The target is ferrous iron transporter B from Gammaproteobacteria.

Target sequence: MKKYSRGMASFVVMMMLSPVAAQAADGKVTFNGEVIENTCTVVNKDKTVTLPTVQRSALSSAGETAGVVPFTIDLTSCTPGADVSVYFEKDQYVSTEGRLKNTLSDGTEAENVDVELLNTRFTPINLAESPAVAADGTIARPDVIPVAVAEQDGSASLPFYARYYATDAATAGKVATYVNFTVVYP

Starting minibinder sequence: GEPEPPYFPPTPEDVDEGPDPEDVAALEEAFESMTPAEIEQVREFHRRMYEQFRENYRQRRERRRQQ

Predicted complex (target, then binder):
Amino acid sequence: MKKYSRGMASFVVMMMLSPVAAQAADGKVTFNGEVIENTCTVVNKDKTVTLPTVQRSALSSAGETAGVVPFTIDLTSCTPGADVSVYFEKDQYVSTEGRLKNTLSDGTEAENVDVELLNTRFTPINLAESPAVAADGTIARPDVIPVAVAEQDGSASLPFYARYYATDAATAGKVATYVNFTVVYP
Amino acid sequence: GEPEPPYFPPTPEDVDEGPDPEDVAALEEAFESMTPAEIEQVREFHRRMYEQFRENYRQRRERRRQQ
């Protein structure tokens, strides 16, 4: 519930009752916001997730997937009582379809394969989408599900999956990719 | 047999009511494209995350009731 009163009407009445206070403005725009402390610390900022080795035949046509692995982004010292999430940053290795492209180009690379991130409902996370700002100023990305911070120690673990995704018949080779993220309180 | 644990982190509603059946069905459909080893890894992962989320939401509710 907002605590702001309608006492702003008094400003107009006061201007009418005070000849010395000539009204200099026709209206008022109020800006409200909040600056919060971001206390979360990322455990293992440079986390490595190893996808399983898969046979090329499991990725022989566009749209096939294989090699699913769960992982977490782990946080500590978050504000108790809050929910926490992450915002995955879009960069040059994010495809227009919202997946992570193979960064290798040294001749050892598998071709026609991306890494796809999923939430815990196995819904692909579209990394190419710009975050939306809700009416209350929060950053919304509905495919990344927030989690409750532990009350005792401020810890949180954000669960995800990663898997190979064939953009066409994959070739044999190595896959390496990455995604950066920023912790957010939604 | 014994009921299987939930496969995904709960919402606040799931803590009291259990996981949404549509979400369970979607996860089980996803298992059709996984190896048995992958399925077991996912089941164990979800069990751990569900227990963690349930405990976190329970403690939040307890703290708010004391305020």
């Amino acid at each position: 519930m907002k605590k702001y009163s309608r006492g702003m009407a008094s400003f107009v009445v006061m201007m009418m009752l005070s000849p010395v206070a000539a009204q200099a403005a026709d209206g008022k725009v109020t800006f409200n916001g909040e600056v919060i402390e971001n206390t979360c610390t990322v455990v293992n900022k440079d986390k490595t997730v190893t996808l399983p080795t898969v046979q090329r035949s499991a990725l022989s046509s566009a749209g096939e997937t294989a090699g699913v692995v769960p992982f977490t982004i782990d946080l500590t010292s978050c504000t108790p009582g809050a929910d926490v999430s992450v915002y995955f940053e879009k960069d040059q290795y994010v495809s227009t379809e919202g997946r992570l492209k193979n960064t290798l180009s040294d001749g050892t690379e598998a071709e026609n394969v991306d890494v796809e991130l999923l939430n815990t409902r196995f819904t692909p996370i579209n990394l190419a989408e710009s975050p939306a700002v809700a009416a209350d100023g929060t950053i919304a990305r509905p495919d990344v599900i927030p989690v409750a911070v532990a009350e005792q120690d401020g810890s949180a673990s954000l669960p995800f999956y990663a898997r190979y995704y064939a953009t066409d018949a994959a070739t044999a080779g190595k896959v390496a990719t990455y995604v950066n993220f920023t912790v957010v309180y939604p | 047999g014994e009921p299987e644990p939930p496969y995904f982190p709960p919402t606040p509603e799931d803590v009291d009511e259990g996981p949404d059946p549509e979400d369970v069905a979607a996860l089980e459909e996803a298992f059709e494209s996984m190896t048995p080893a992958e399925i077991e890894q996912v089941r164990e992962f979800h069990r751990r995350m569900y227990e963690q989320f349930r405990e976190n939401y329970r403690q939040r509710r307890e703290r708010r009731r004391q305020q």

Every structure and outcome here is a computed prediction, and none has been measured in an experiment.

## F45Y and Y57K

In the binder's second helix, Phe45 lies against the target's Pro70, Phe71, Thr72, Pro159 and Tyr161, while Tyr57 touches target Ala148. Is predicted binding lower or higher after F45Y and Y57K?

Much lower. The model cannot place this mutant with confidence, so the starting design remains the baseline, our best so far. A hydroxyl may fit poorly in the largely nonpolar patch around Phe45, but the lysine could also be responsible.

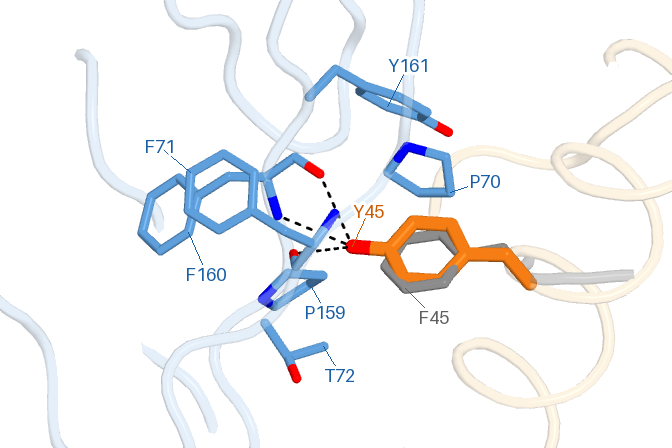
F45Y is shown with target Pro70, Phe71, Thr72, Pro159, Phe160 and Tyr161, with the old side chain gray, the new one orange and the target's residues blue. Each close-up shows one of several predicted models, with close polar atoms joined by dashes; some don't hold up in repeat predictions, and the text doesn't count them.

## R60I

Farther along that helix, Arg60 hydrogen-bonds to the backbone of target Ala82, forms a salt bridge with Asp83 and touches Glu151. Does R60I reduce predicted binding?

Yes, it does, and the baseline stands. Ile60 only grazes the target's Ala148, Val149 and Glu151. These acidic loops probably favor a long, positive hydrogen-bond donor, which isoleucine is not.

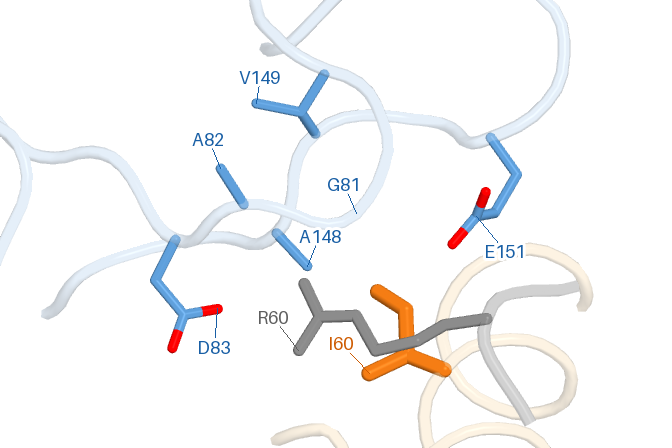
R60I is shown with target Gly81, Ala82, Asp83, Ala148, Val149 and Glu151.

## F53Y and R60N

Binder Phe53, also in the second helix, rests against target Val147 and Pro159, and Arg60 holds the acidic loops. What do F53Y and R60N do to predicted affinity?

They lower it, and neither is kept. Tyr53 retains the old contacts and hydrogen-bonds to the backbone of target Ser157, while binder Asn56 gains packing against Ala148. Asn60, however, reaches only target Gly81. The missing salt bridge is a likely cause, though the tyrosine's share is unknown.

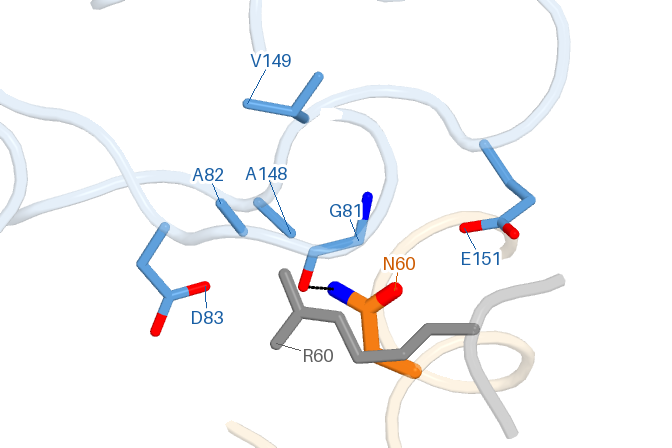
R60N is shown with target Gly81, Ala82, Asp83, Ala148, Val149 and Glu151.

## H46Q

His46, in the binder's second helix, just brushes target Thr120 and Tyr161. Does H46Q affect modelled binding?

It seems to: binding is predicted to improve, and this mutant becomes the baseline. Gln46 hydrogen-bonds to both Tyr161 and the backbone of Thr120. Its flexible amide probably reaches partners that the rigid ring could not. Nearby, binder Met49 gains contact with target Thr72, and Phe53 replaces Tyr57 against target Ala148.

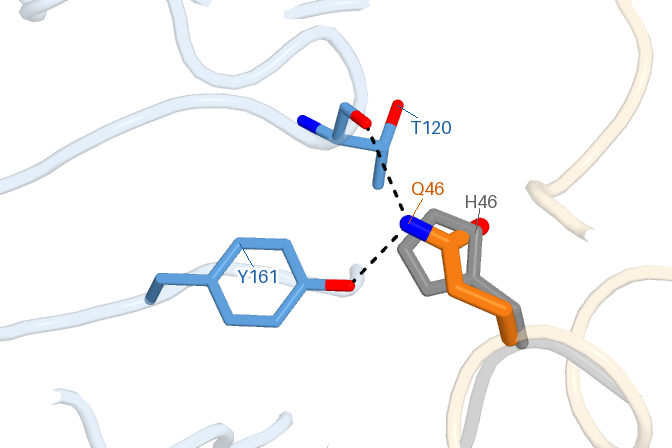
H46Q is shown with target Thr120 and Tyr161.

## P3L

Pro3, in the binder's opening loop, has no lasting contact with the target. Is P3L harmful or helpful to the predicted complex?

Neither; it is roughly neutral and is left behind. Binder Phe53 slips off target Ala148, but Leu3 finds no partner, so its extra nonpolar surface presumably goes unused.

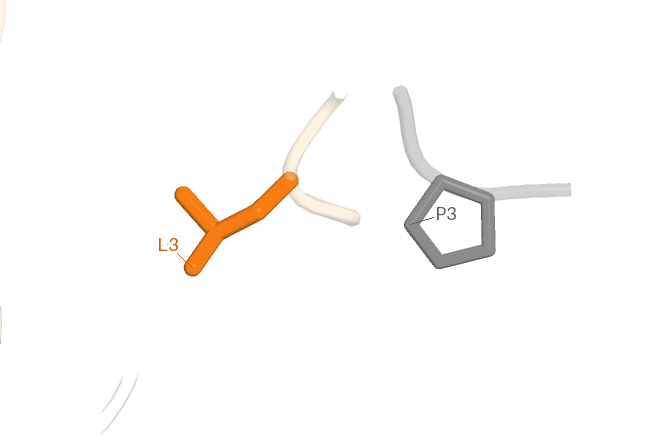
P3L is shown with the old binder laid onto the new pose and no target residue close enough to draw.

## N56Q

Asn56, in the binder's second helix, hydrogen-bonds to the backbone of target Ala148 and lies against Val149 and Ala150. Does N56Q weaken or strengthen predicted binding?

It weakens it, so asparagine stays. Gln56 touches only Ala150 and makes no hydrogen bond. Binder Tyr57 displaces Phe53 at target Ala148, and binder Gln59 leaves Glu151. The extra methylene probably carries the amide past its backbone partner.

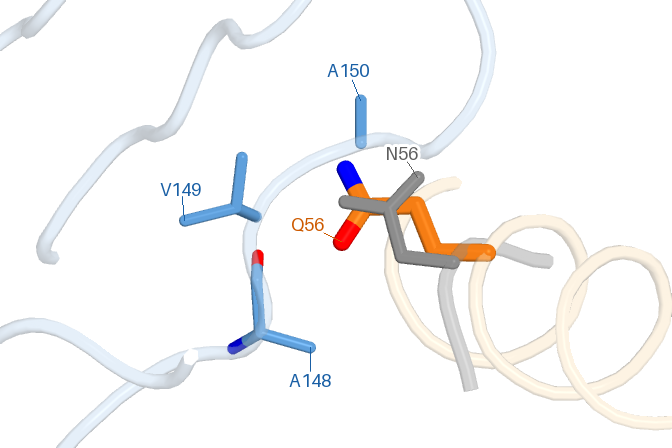
N56Q is shown with target Ala148, Val149 and Ala150.

## E38H and R63S

Early in the binder's second helix, Glu38 touches target Val68 and hydrogen-bonds to the backbone of Gly67 and Val68. Near the other end, Arg63 forms a salt bridge with target Glu151. Is predicted binding lower or higher after E38H and R63S?

Lower, and both are dropped. His38 makes no consistent contact, and Ser63 scarcely reaches Glu151. Binder Met34 also loses target Phe122, and Phe53 loses Ala148. Polar anchors disappear at both ends of the helix, so either loss could matter.

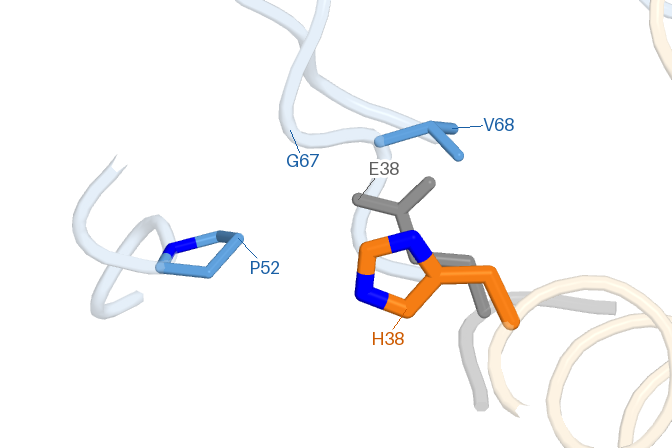
E38H is shown with target Pro52, Gly67 and Val68.

## A30I and F45R

Ala30, in the binder's first helix, touches target Phe122, while Phe45 covers the patch around target Pro70 and Tyr161. Do A30I and F45R reduce predicted binding?

Yes, severely. No reliable bound arrangement emerges, and the baseline is unchanged. Arginine would bring a charge into a largely nonpolar site, and isoleucine may crowd Phe122. Both mutants lacking Phe45 fare very badly, which suggests the ring matters, although each carries a second swap.

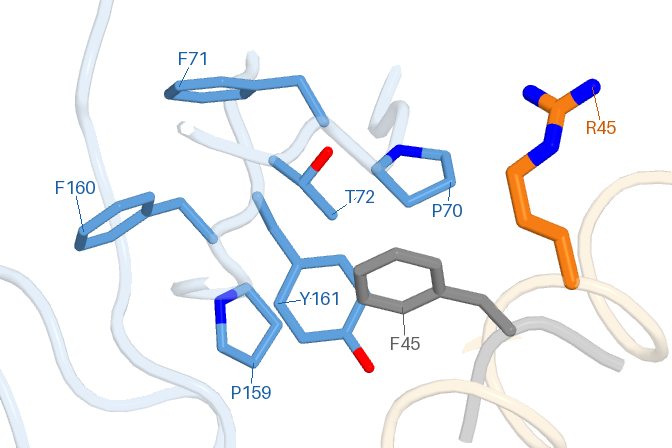
F45R is shown with target Pro70, Phe71, Thr72, Pro159, Phe160 and Tyr161.

## R60L

In this baseline, binder Arg60 touches target Gly81 and Glu151, bonds to the Ala82 backbone and pairs with Asp83. What does R60L do to predicted affinity?

It lowers it sharply, and arginine stays. Leu60 merely skims target Gly81, Asp83 and Ala148. Binder Phe53 loses Ala148 and Asn56 loses Val149, and a new salt bridge from binder Asp14 to target Arg121 does not compensate. Isoleucine, asparagine and leucine all lack arginine's charge and reach, which this site appears to need.

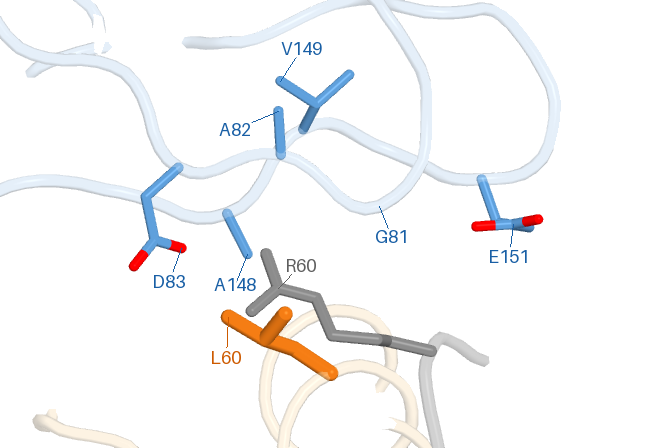
R60L is shown with target Gly81, Ala82, Asp83, Ala148, Val149 and Glu151.

## A26H and F53Q

Ala26, in the binder's first helix, makes no regular target contact, while Phe53 lies against target Val147 and Ala148. Do A26H and F53Q affect modelled binding?

They seem to: predicted binding improves, and both enter the baseline. His26 rests against target Phe122 and hydrogen-bonds to its backbone. Gln53 keeps Val147 and bonds to the Ala148 backbone. Binder Tyr57 regains Ala148, while Asn56 loses Val149. Each swap plausibly helps by satisfying an exposed backbone group, but we cannot divide the credit.

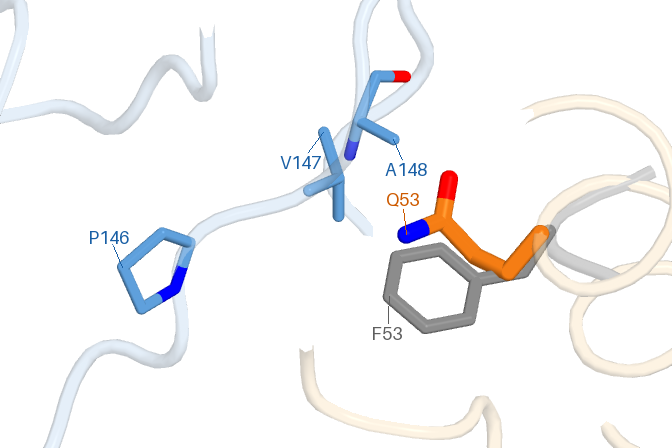
F53Q is shown with target Pro146, Val147 and Ala148.

## M49F

Met49, midway along the binder's second helix, touches target Pro159. Is M49F harmful or helpful to the predicted complex?

Neither; it is about even, and methionine stays. Phe49 reaches target Thr120 and Val147 as well as Pro159, but binder Phe8 loses Thr120 and Arg121. The gain and loss may cancel.

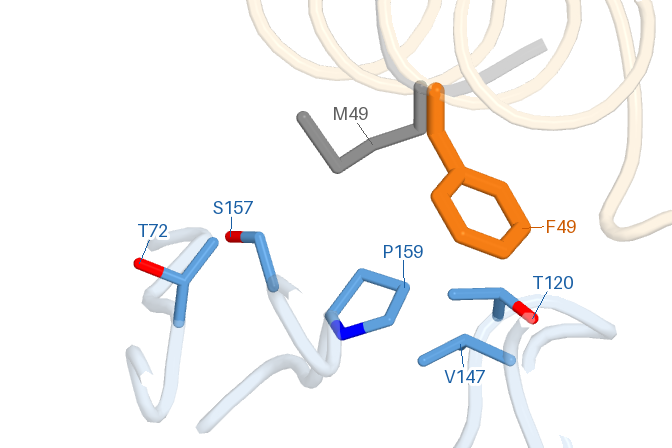
M49F is shown with target Thr72, Thr120, Val147, Ser157 and Pro159.

## F8L and M49H

Phe8, in the binder's opening loop, touches target Thr120 and Arg121, and Met49 rests against Pro159. Do F8L and M49H weaken or strengthen predicted binding?

Neither; it holds steady, and the baseline stands. Leu8 keeps only Arg121, while His49 touches Val147 and Pro159. Position 49 seems tolerant of side chains that cover Pro159, though these two swaps could offset each other.

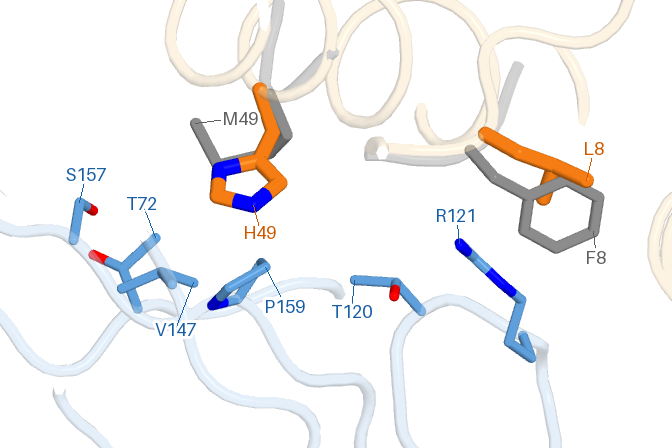
M49H and F8L are shown with target Thr72, Thr120, Arg121, Val147, Ser157 and Pro159.

## Q41M and Q59H

In the binder's second helix, Gln41 touches target Pro70 and Gln59 touches Glu151. Is predicted binding lower or higher after Q41M and Q59H?

Essentially the same, and neither is carried forward. Met41 adds Val68 to its Pro70 contact, and His59 still meets Glu151. Neither glutamine was hydrogen-bonding to the target, which may explain why similarly sized replacements serve.

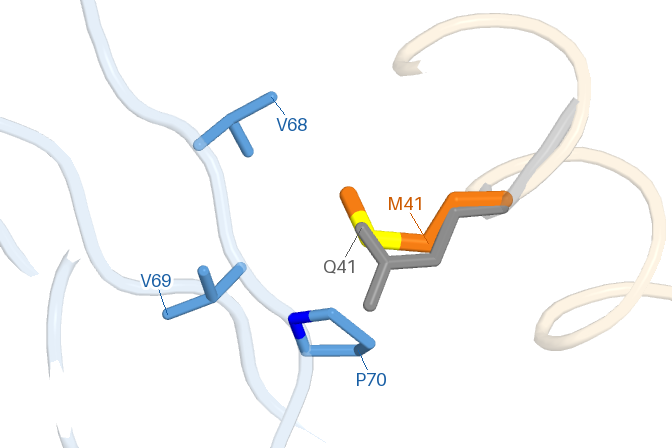
Q41M is shown with target Val68, Val69 and Pro70.

## P12A

Pro12, in the binder's opening loop, touches target Asp83. Does P12A reduce predicted binding?

No, it increases it, and the swap joins the baseline. Ala12 has no persistent target contact, so the contacts do not explain the gain. Removing proline may let the loop settle more comfortably, but that is conjecture.

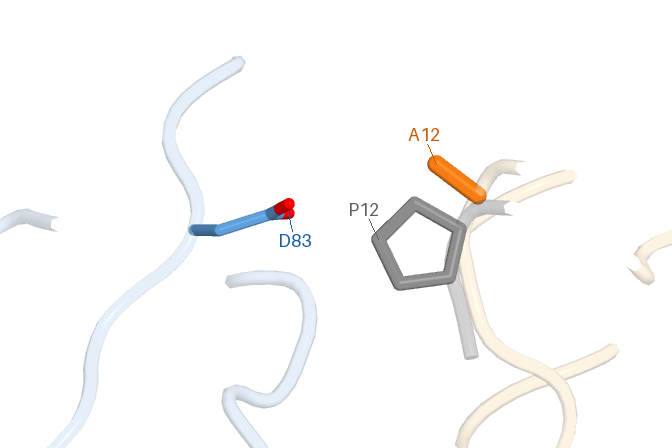
P12A is shown with target Asp83.

## P9R and H26F

Binder Pro9, in the same loop, touches target Thr120, while His26 lies against Phe122 and bonds to its backbone. What do P9R and H26F do to predicted affinity?

They lower it, and both are discarded. Arg9 trades Thr120 for a salt bridge with target Asp83. Phe26 spreads over Thr120, Arg121 and Phe122 without the hydrogen bond, and binder Val42 gains Phe122. Meanwhile, binder Asp23 loses its packing and salt bridge with target Arg121. The lost polar interactions may outweigh the new contacts, though neither swap is isolated.

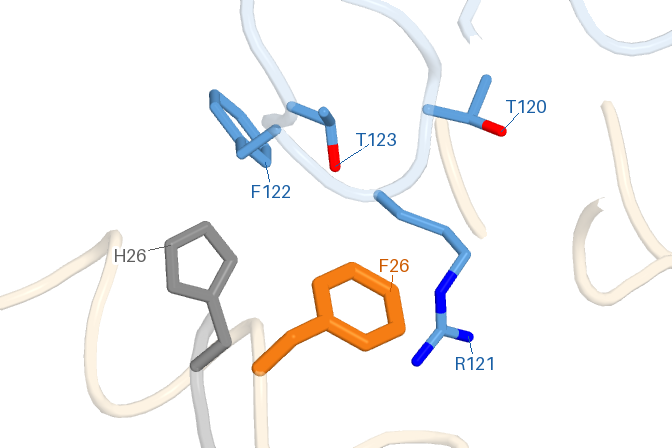
H26F is shown with target Thr120, Arg121, Phe122 and Thr123.

## V15A

Val15, also in the binder's opening loop, has no stable target contact. Does V15A affect modelled binding?

It seems to: predicted binding weakens, so valine stays. Ala15 is equally detached, and the contacts offer no explanation. Valine might help shape the binder's own loop.

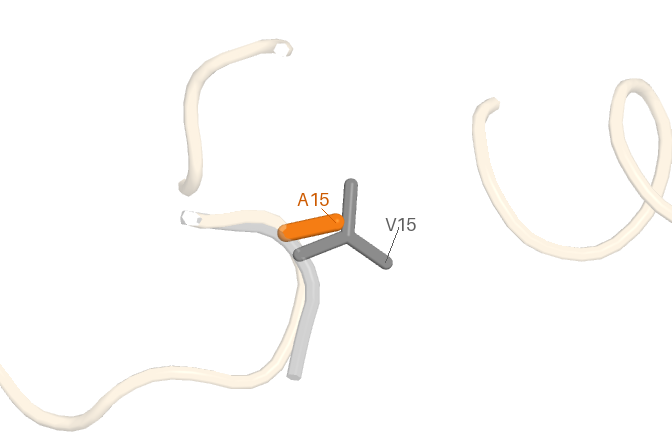
V15A is shown with no target residue close enough to draw.

## What the target wants

The best design carries P12A, A26H, H46Q and F53Q. It is predicted to bind far better than the start, with a confidently modelled interface.

Final sequence: GEPEPPYFPPTAEDVDEGPDPEDVAHLEEAFESMTPAEIEQVREFQRRMYEQQRENYRQRRERRRQQ

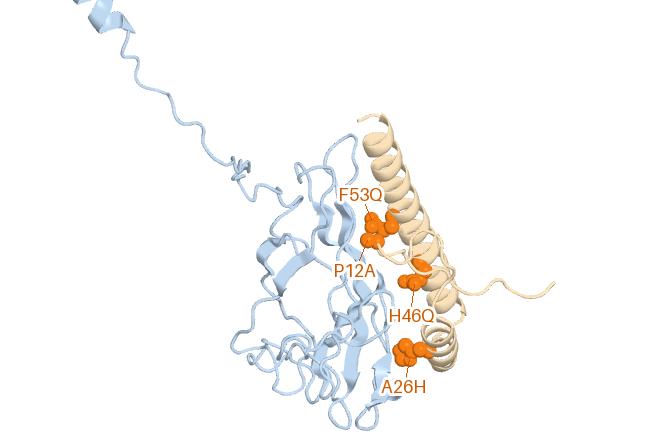
The whole final complex is shown with the target pale blue, the binder pale orange and the side chains that differ from the start as orange spheres.

The predictions favor a helix with a nonpolar center and well-placed polar side chains beyond it. Binder Phe45 covers target Pro70, Thr72, Pro159 and Tyr161, supported by Val42 and a tolerant position 49. Gln46 bonds to target Thr120 and Tyr161, the short amide of Asn56 meets the Ala148 backbone, and Arg60 supplies charge and reach for Ala82, Asp83 and Glu151.

On the binder's first helix and the loop after it, Leu27, Ala30 and Met34 gather around target Phe122, while Asp23 pairs with Arg121 and Arg141. His26 and Gln53, favored as a pair, add hydrogen bonds to the target's backbone. In the opening loop, the predictions prefer Ala12 and Val15, though neither steadily touches the target.

They argue against shorter, uncharged residues at binder position 60 and a longer amide at 56. Less certainly, since those swaps come in pairs, they discourage polar or charged replacements for Phe45 and giving up Glu38 and Arg63 together. Extra packing alone brings no dependable predicted gain, especially when a hydrogen bond or salt bridge is lost along the way.